Nanobody edits against a molybdopterin synthase sulfur carrier subunit

The binder covers a sheet face, an adjoining helix and the C-terminal tail of the molybdopterin synthase sulfur carrier subunit from Candidatus Hadarchaeia. All structures and binding effects here are predictions, and none has been measured.

Target sequence: MKVKVKFIGAFRDAAGVSETEVSGVKNIRGLFDALVKNFGENLKNEMFDPKTNNLLDWVFVSLNGKTVRLPEDLDRPLQNGDVIVIYPPLAGG

Starting nanobody, 115 residues: QVQLQESGGGLVQAGGSLRLSCAVSGITEPFDDYYWYRQAPGKQRELVAIILDNGDTIYADSAKGRFTISRDNTKNTVYLQMDNLKPEDTAVYYCNADKDSVDYWGQGTQVTVSS

Co-folded model of the target and the binder:
């Protein structure tokens, strides 16, 4: 099972790539763990508070074009071929 | 080599509409994803809309229901249809695309919405 992740703005800069494929993850929580493992401290520091290890307020996620509510939907399951977009705050809002 | 050129901005009264265009030149294949940003005086540049290669779109809450991003790959052009415009939409609007982790930006087009 594979999913595609697209990084936008500061997350792209931190990851060093605009997109990646991730295998073997069941939900968004597992996806985030794999992304931090694969891309290291730069991405971790853009996504998580180093003191609390909570997801930062400026991290937004789309799953197949639909907004994901975080942290509420962290255990939302993923399917083969899912497209996840990680993006910064949008204008106004 | 690669150039993005916005057009379609101007002065419009509140409630009016504008259609922005971003013509892309110097490419052999369309970019995968395109973005519209805006920057109001004294504010940081903000992301307004995203269109992905599969056609999926993402909008800022302030733009939902009023703005529509679209693309025409035969013309290498990206559009932002802006309806029911408000004075707070006044900004310079920029199209943006990335390829191989390199950002490409247009020069911007001014949108001014009078009350």

Numbering is sequential along each chain and follows no antibody scheme. Initially, binder Asp33 and Asp53 form salt bridges with target Lys6, while binder Asp98 and Asp103 pair with target Arg12. Binder Tyr35, Ile50 and Ile58 cover a hydrophobic patch of target Ile8, Val85 and Tyr87, and framework residues hold the tail. Each candidate carries edits to the binder and is compared with the template, the best design so far.

1. With p.Thr28Ser/p.Ser101Asp/p.Asp103Glu, predicted binding is about unchanged, and the starting design remains the template. In CDR3, Asp101 turns a glancing contact into hydrogen bonds with target Arg12 and Ser18 and rests against Val17, but Glu103 loses the salt bridge to Arg12. Gain and loss may cancel. Position 28 in CDR1 stays off the interface.

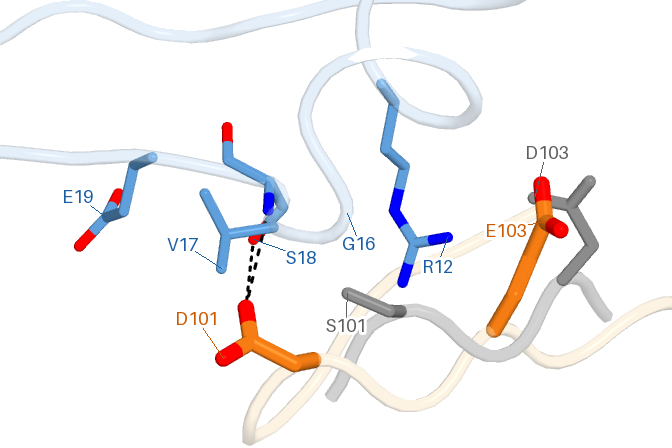
The p.Ser101Asp/p.Asp103Glu edits near target Arg12, Val17 and Ser18, with old side chains gray, new ones orange and target residues blue. These views use one predicted model apiece and draw its polar contacts as dashes; only those that persist from model to model count as bonds in the text.

2. The pair p.Asp33Gln/p.Asp103Trp is predicted to weaken binding and is set aside. It removes the charges that meet target Lys6 from CDR1 and target Arg12 from CDR3. The variant cannot be placed reliably, and the two effects cannot be separated here.

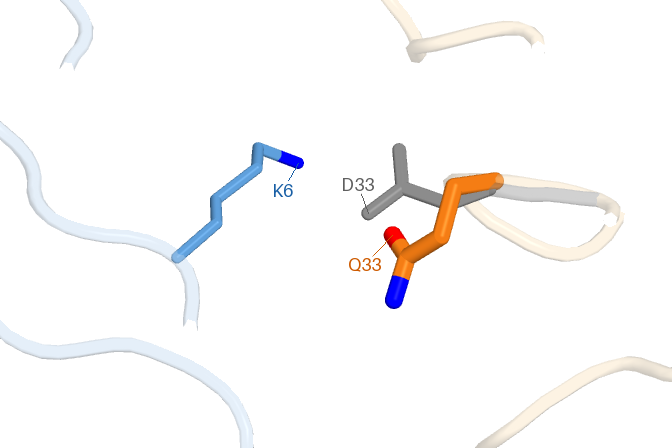
The p.Asp33Gln edit beside target Lys6, overlaid on the template pose.

3. Weaker binding is predicted for p.Thr57Gln/p.Ile58Glu/p.Asp98Tyr, so the template stays. In CDR2, Thr57 has no lasting contact, but Ile58 lies against target Val85 and Tyr87, where a charge would be costly to bury. Tyr98 also gives up the charge pairing with target Arg12. Either could explain the uncertain docking.

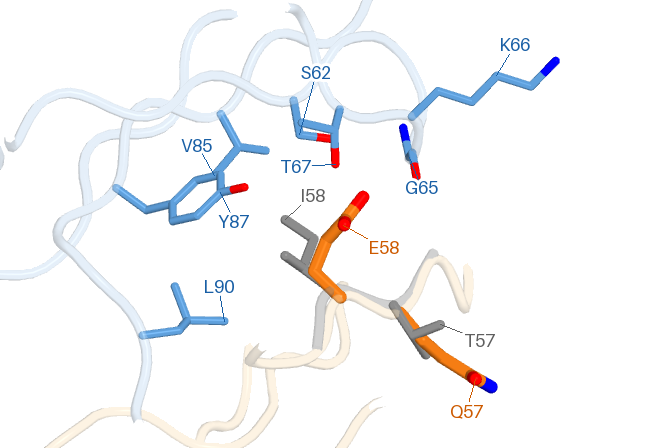
The p.Thr57Gln/p.Ile58Glu edits near target Val85 and Tyr87, overlaid on the template pose.

4. On its own, p.Asn54Asp is predicted to weaken binding and is dropped. Asn54 in CDR2 only grazes target Val83, which does little to explain why the variant finds no dependable placement. Another acid beside binder Asp53 and Asp56 may be unfavorable.

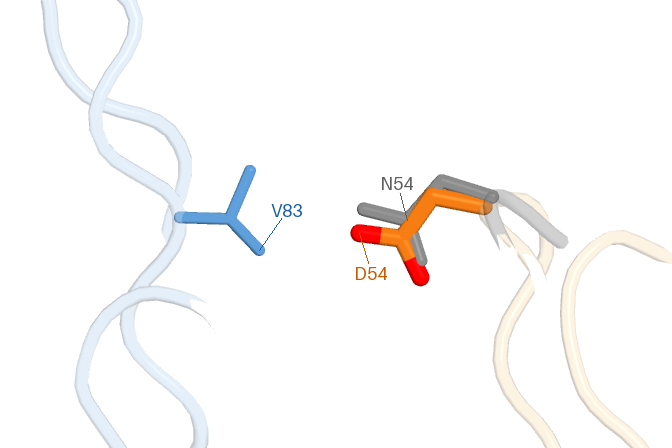
The p.Asn54Asp edit near target Val83.

5. Combining p.Asp56Ser/p.Ile58Ala/p.Asp98Gly weakens predicted binding, and the template is retained. Asp56 in CDR2 merely skirts target Asn64 and Gly65. More plausibly, the unsettled pose reflects alanine covering less of target Val85 and Tyr87, or glycine abandoning the salt bridge to Arg12.

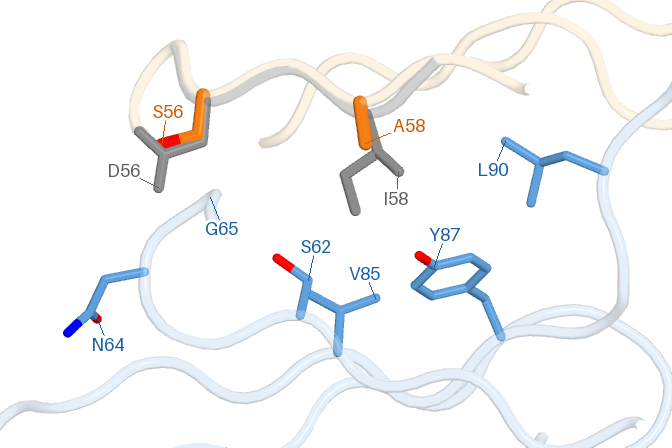
The p.Asp56Ser/p.Ile58Ala edits near target Asn64, Gly65, Val85 and Tyr87, overlaid on the template pose.

6. Candidate p.Asn54Gln/p.Ile58Val/p.Ser101Arg is also expected to weaken binding and is not kept. Asn54 and Ser101 make only light contacts in the template. Valine trims the side chain covering target Val85 and Tyr87, and arginine brings positive charge toward the region of target Arg12. With the docking unresolved, these remain possible causes.

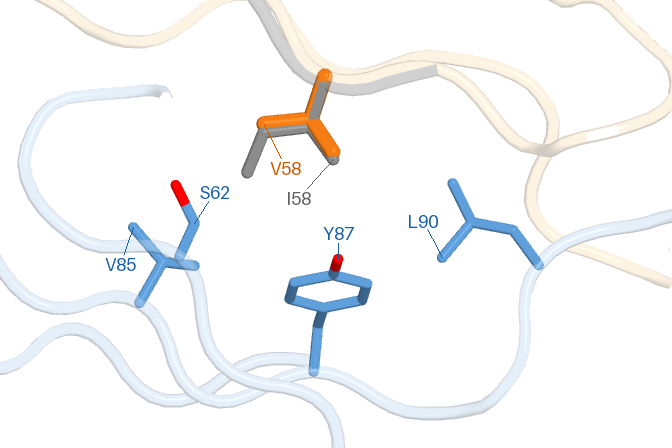
The p.Ile58Val edit near target Val85 and Tyr87, overlaid on the template pose.

7. For p.Tyr35Arg/p.Asn54Met/p.Asp56Leu, the prediction is weaker binding, leaving the template in place. Tyr35 in CDR1 rests on target Ile8, a nonpolar partner poorly suited to arginine. The two CDR2 edits alter marginal contacts, but no trustworthy pose emerges to show which change matters.

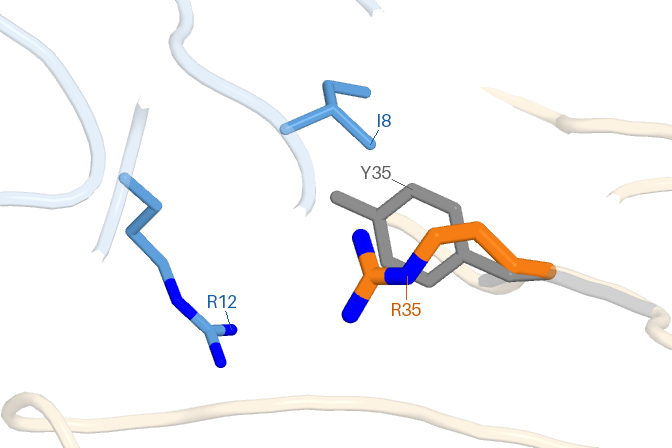
The p.Tyr35Arg edit near target Ile8 and Arg12, overlaid on the template pose.

8. Together, p.Asp98Tyr/p.Asp103Gln are predicted to weaken binding and are discarded. Both CDR3 acids that pair with target Arg12 become neutral, and the binder no longer docks convincingly. The arginine probably needs a negative partner nearby.

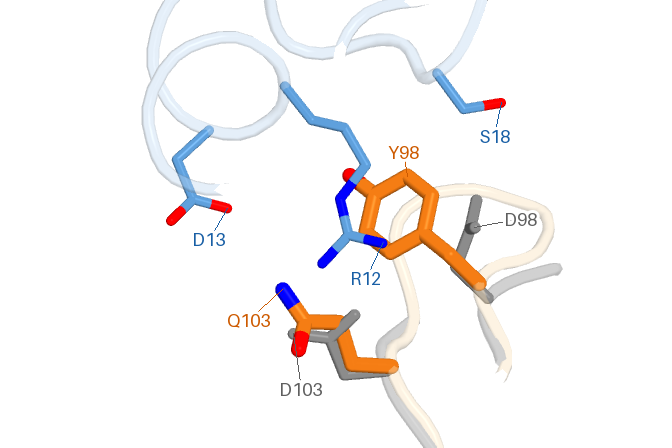
The p.Asp98Tyr/p.Asp103Gln edits near target Arg12, Asp13 and Ser18, overlaid on the template pose.

9. The pair p.Asp56Asn/p.Asp103Trp is predicted to strengthen binding and becomes the template. Trp103 trades a salt bridge for contact with target Arg12 and Val17, surfaces that suit a broad aromatic ring. Binder Asn96 gains a hydrogen bond to Arg12, while Asp98 keeps its salt bridge but shifts its packing from Arg12 to Ser18. Asn56 still only brushes target Asn64 and Gly65. The contacts point to tryptophan, though neither edit is tested alone here.

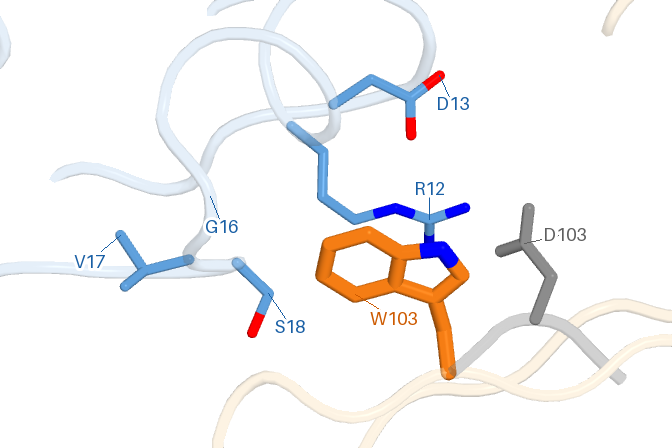
The p.Asp103Trp edit near target Arg12, Gly16 and Val17.

10. By itself, p.Asp33Gln is predicted to weaken binding greatly, and it is not adopted. Asp33 both leans on target Lys6 and pairs with its charge, and the neutral amide leaves the complex poorly defined. This template appears to depend on that pairing, which may also explain candidate 2.

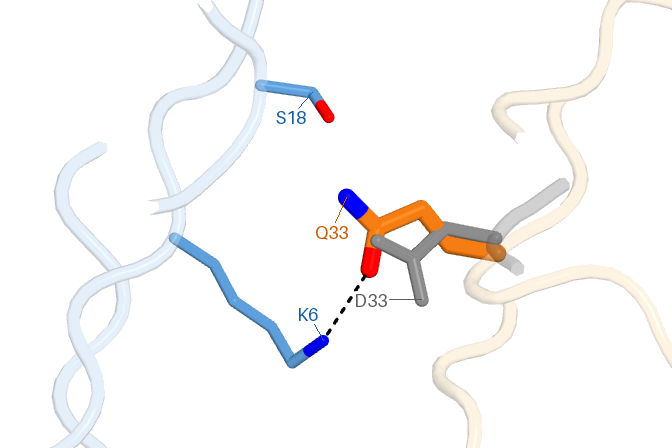
The p.Asp33Gln edit near target Lys6 and Ser18.

11. Predicted binding weakens sharply with p.Asp98Glu, so Asp98 stays. The aspartate bridges to target Arg12 while lying against Ser18. Glutamate keeps the charge yet gives no reliable pose, suggesting that an extra methylene misplaces the carboxylate.

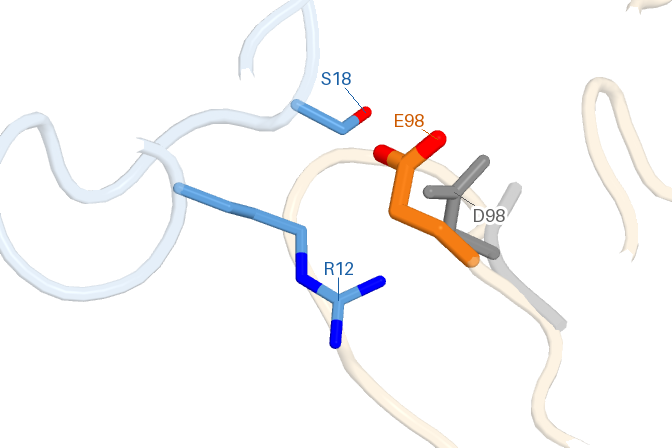
The p.Asp98Glu edit near target Arg12 and Ser18, overlaid on the template pose.

12. The single edit p.Asn96Asp is predicted to strengthen binding greatly and is carried into the template. At this CDR3 position, a hydrogen bond to target Arg12 becomes a salt bridge, and binder Ile50 gains contact with target Tyr87. Aspartate has nearly the shape of asparagine, so it likely adds charge attraction where the geometry already fits.

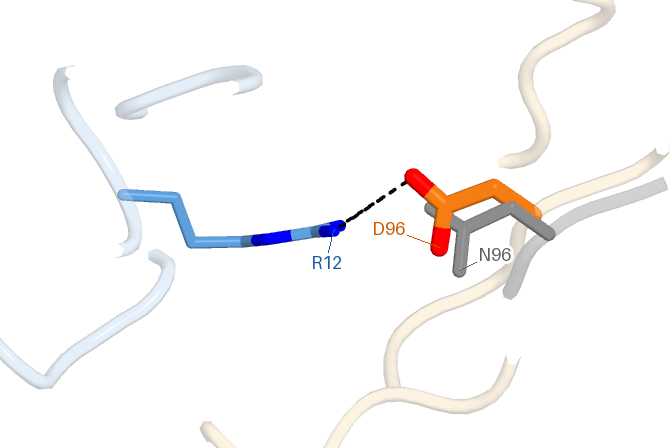
The p.Asn96Asp edit beside target Arg12.

13. Predicted binding hardly moves with p.Gly55Leu, and the template is unchanged. Neither glycine nor leucine engages the target from this CDR2 position, so the added bulk seems to be simply tolerated.

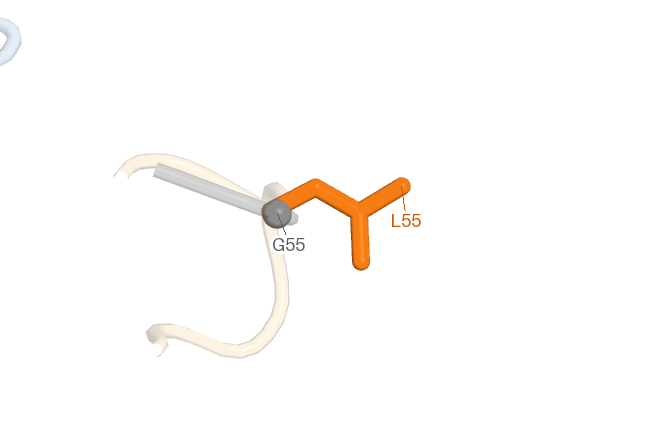
The p.Gly55Leu edit, with no target residue close enough to be drawn.

14. The edit p.Asp53Gly is predicted to weaken binding and is left behind. CDR2 loses its salt bridge to target Lys6, and neighboring binder Leu52 loses contact with the same lysine. The aspartate may both attract Lys6 and keep the loop against it.

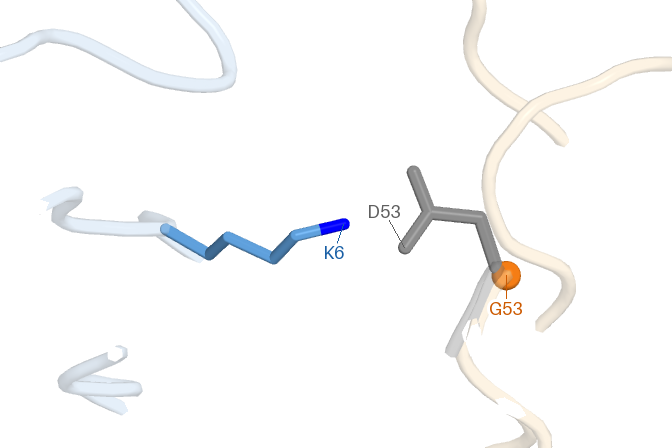
The p.Asp53Gly edit beside target Lys6.

15. Much weaker binding is predicted for p.Asp33Glu, which is not retained. Glu33 preserves the salt bridge to target Lys6, but both it and binder Leu52 lose their packing against that lysine. Binder Asp98 swaps packing for a hydrogen bond at target Ser18. The longer side chain seems to spoil a close fit that charge alone cannot replace.

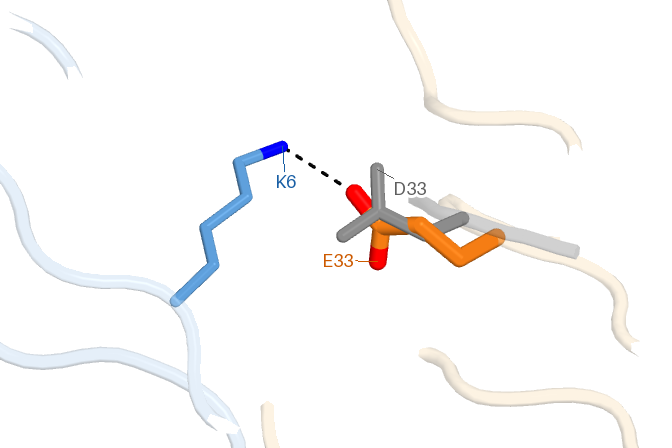
The p.Asp33Glu edit beside target Lys6.

16. With p.Trp103Glu, binding is predicted to weaken greatly, so tryptophan stays. Its ring spans target Arg12, Gly16 and Val17, and without it the placement becomes uncertain. Glutamate also fails to bridge to Arg12 in candidate 1. Here, surface coverage appears more useful than another acid.

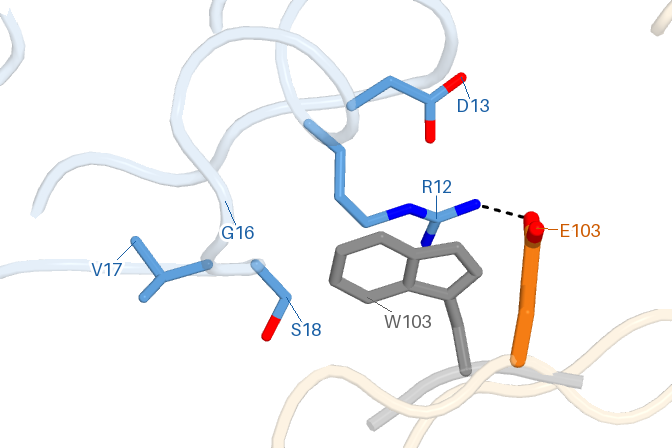
The p.Trp103Glu edit near target Arg12, Gly16 and Val17.

17. Introducing p.Ser101Asp leaves predicted binding about level, and the template keeps serine. Ser101 by now lies against target Val17 and hydrogen-bonds to Ser18, whereas Asp101 only skims Gly16 and Val17. The backbone of binder Asp100 takes over bonding to Ser18, and Asp98 regains packing against target Arg12, which may offset the loss.

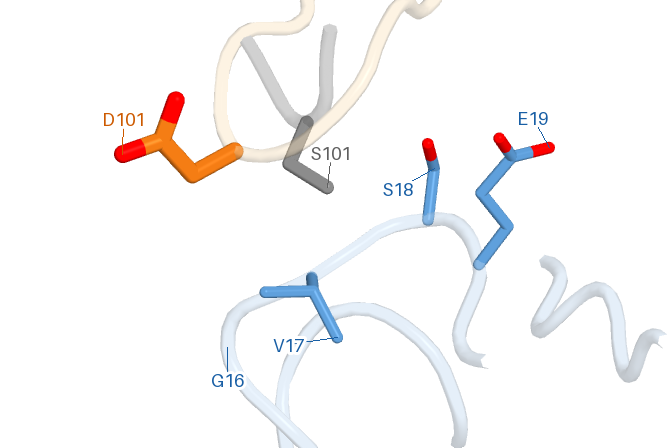
The p.Ser101Asp edit near target Gly16, Val17 and Ser18.

18. The combination p.Phe31Met/p.Asp33Gln/p.Gly55Leu is predicted to strengthen binding, and all three edits enter the template. Gln33 replaces the salt bridge to target Lys6 with a hydrogen bond and preserves the packing. Binder Leu52 gains target Val85, while Ile50 loses Tyr87. Met31 in CDR1 and Leu55, like their predecessors, make no lasting target contact, so the contacts do not readily explain the gain. The contrast with candidate 10 may arise from these accompanying edits or from Asp96, which that candidate lacks.

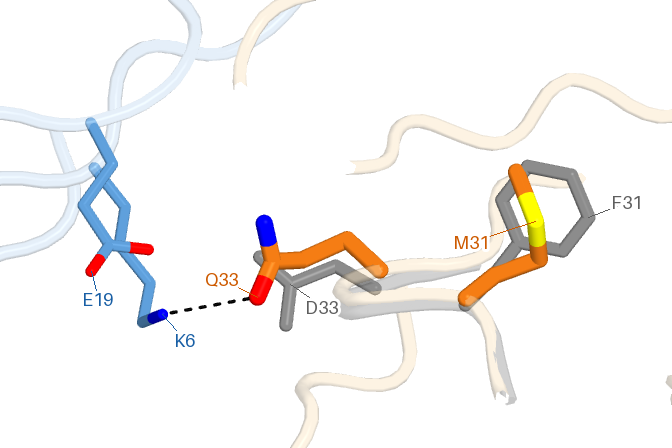
The p.Phe31Met/p.Asp33Gln edits near target Lys6 and Glu19.

19. Candidate p.Leu52Tyr/p.Asn56Leu/p.Asp96Tyr is predicted to weaken binding greatly and is not carried forward. Tyr96 removes a salt bridge to target Arg12, and Tyr52 may crowd the place where leucine meets target Lys6 and Val85. Asn56 has only a marginal contact to lose. No credible pose results, and the cost cannot be assigned to one edit.

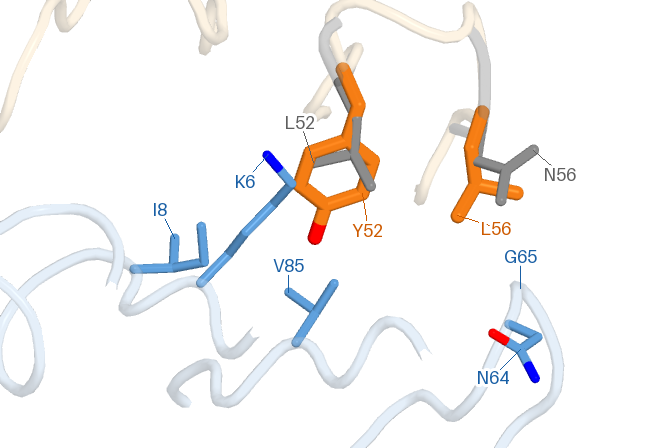
The p.Leu52Tyr/p.Asn56Leu edits near target Lys6, Asn64 and Val85, overlaid on the template pose.

The best design overall is candidate 18, which differs from the start by p.Phe31Met/p.Asp33Gln/p.Gly55Leu/p.Asp56Asn/p.Asn96Asp/p.Asp103Trp. Its interface is modelled with confidence, and its predicted binding is much stronger than that of the starting design.

Final sequence: QVQLQESGGGLVQAGGSLRLSCAVSGITEPMDQYYWYRQAPGKQRELVAIILDNLNTIYADSAKGRFTISRDNTKNTVYLQMDNLKPEDTAVYYCDADKDSVWYWGQGTQVTVSS

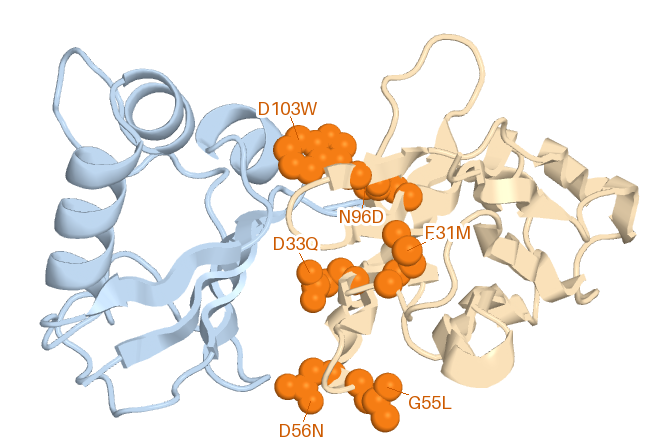
The final complex, with the target pale blue, the binder pale orange and side chains that differ from the start as orange spheres.

The predictions favor surrounding target Arg12 with short acids at binder positions 96 and 98, plus a tryptophan at 103 that also covers target Gly16 and Val17. At target Lys6, they favor binder Asp53 and close packing from Leu52 and position 33. Glutamine can serve at 33, but it succeeds only alongside Met31, Leu55 and Asp96.

Between these charged sites, target Ile8, Val85 and Tyr87 appear to suit the hydrophobic side chains of binder Tyr35, Ile50, Leu52 and Ile58, although none is edited alone. Framework Glu46, Leu47, Ala60 and Ser62 hold the tail around target Leu90 and Ala91 and remain untested. Binder position 101 accepts serine or aspartate, and 55 accepts glycine or leucine.

The predictions argue against glutamate at binder positions 33 and 98, glutamate in place of Trp103, glycine at 53 and aspartate at 54. More tentatively, they discourage shrinking Ile58 or placing charge on the hydrophobic patch.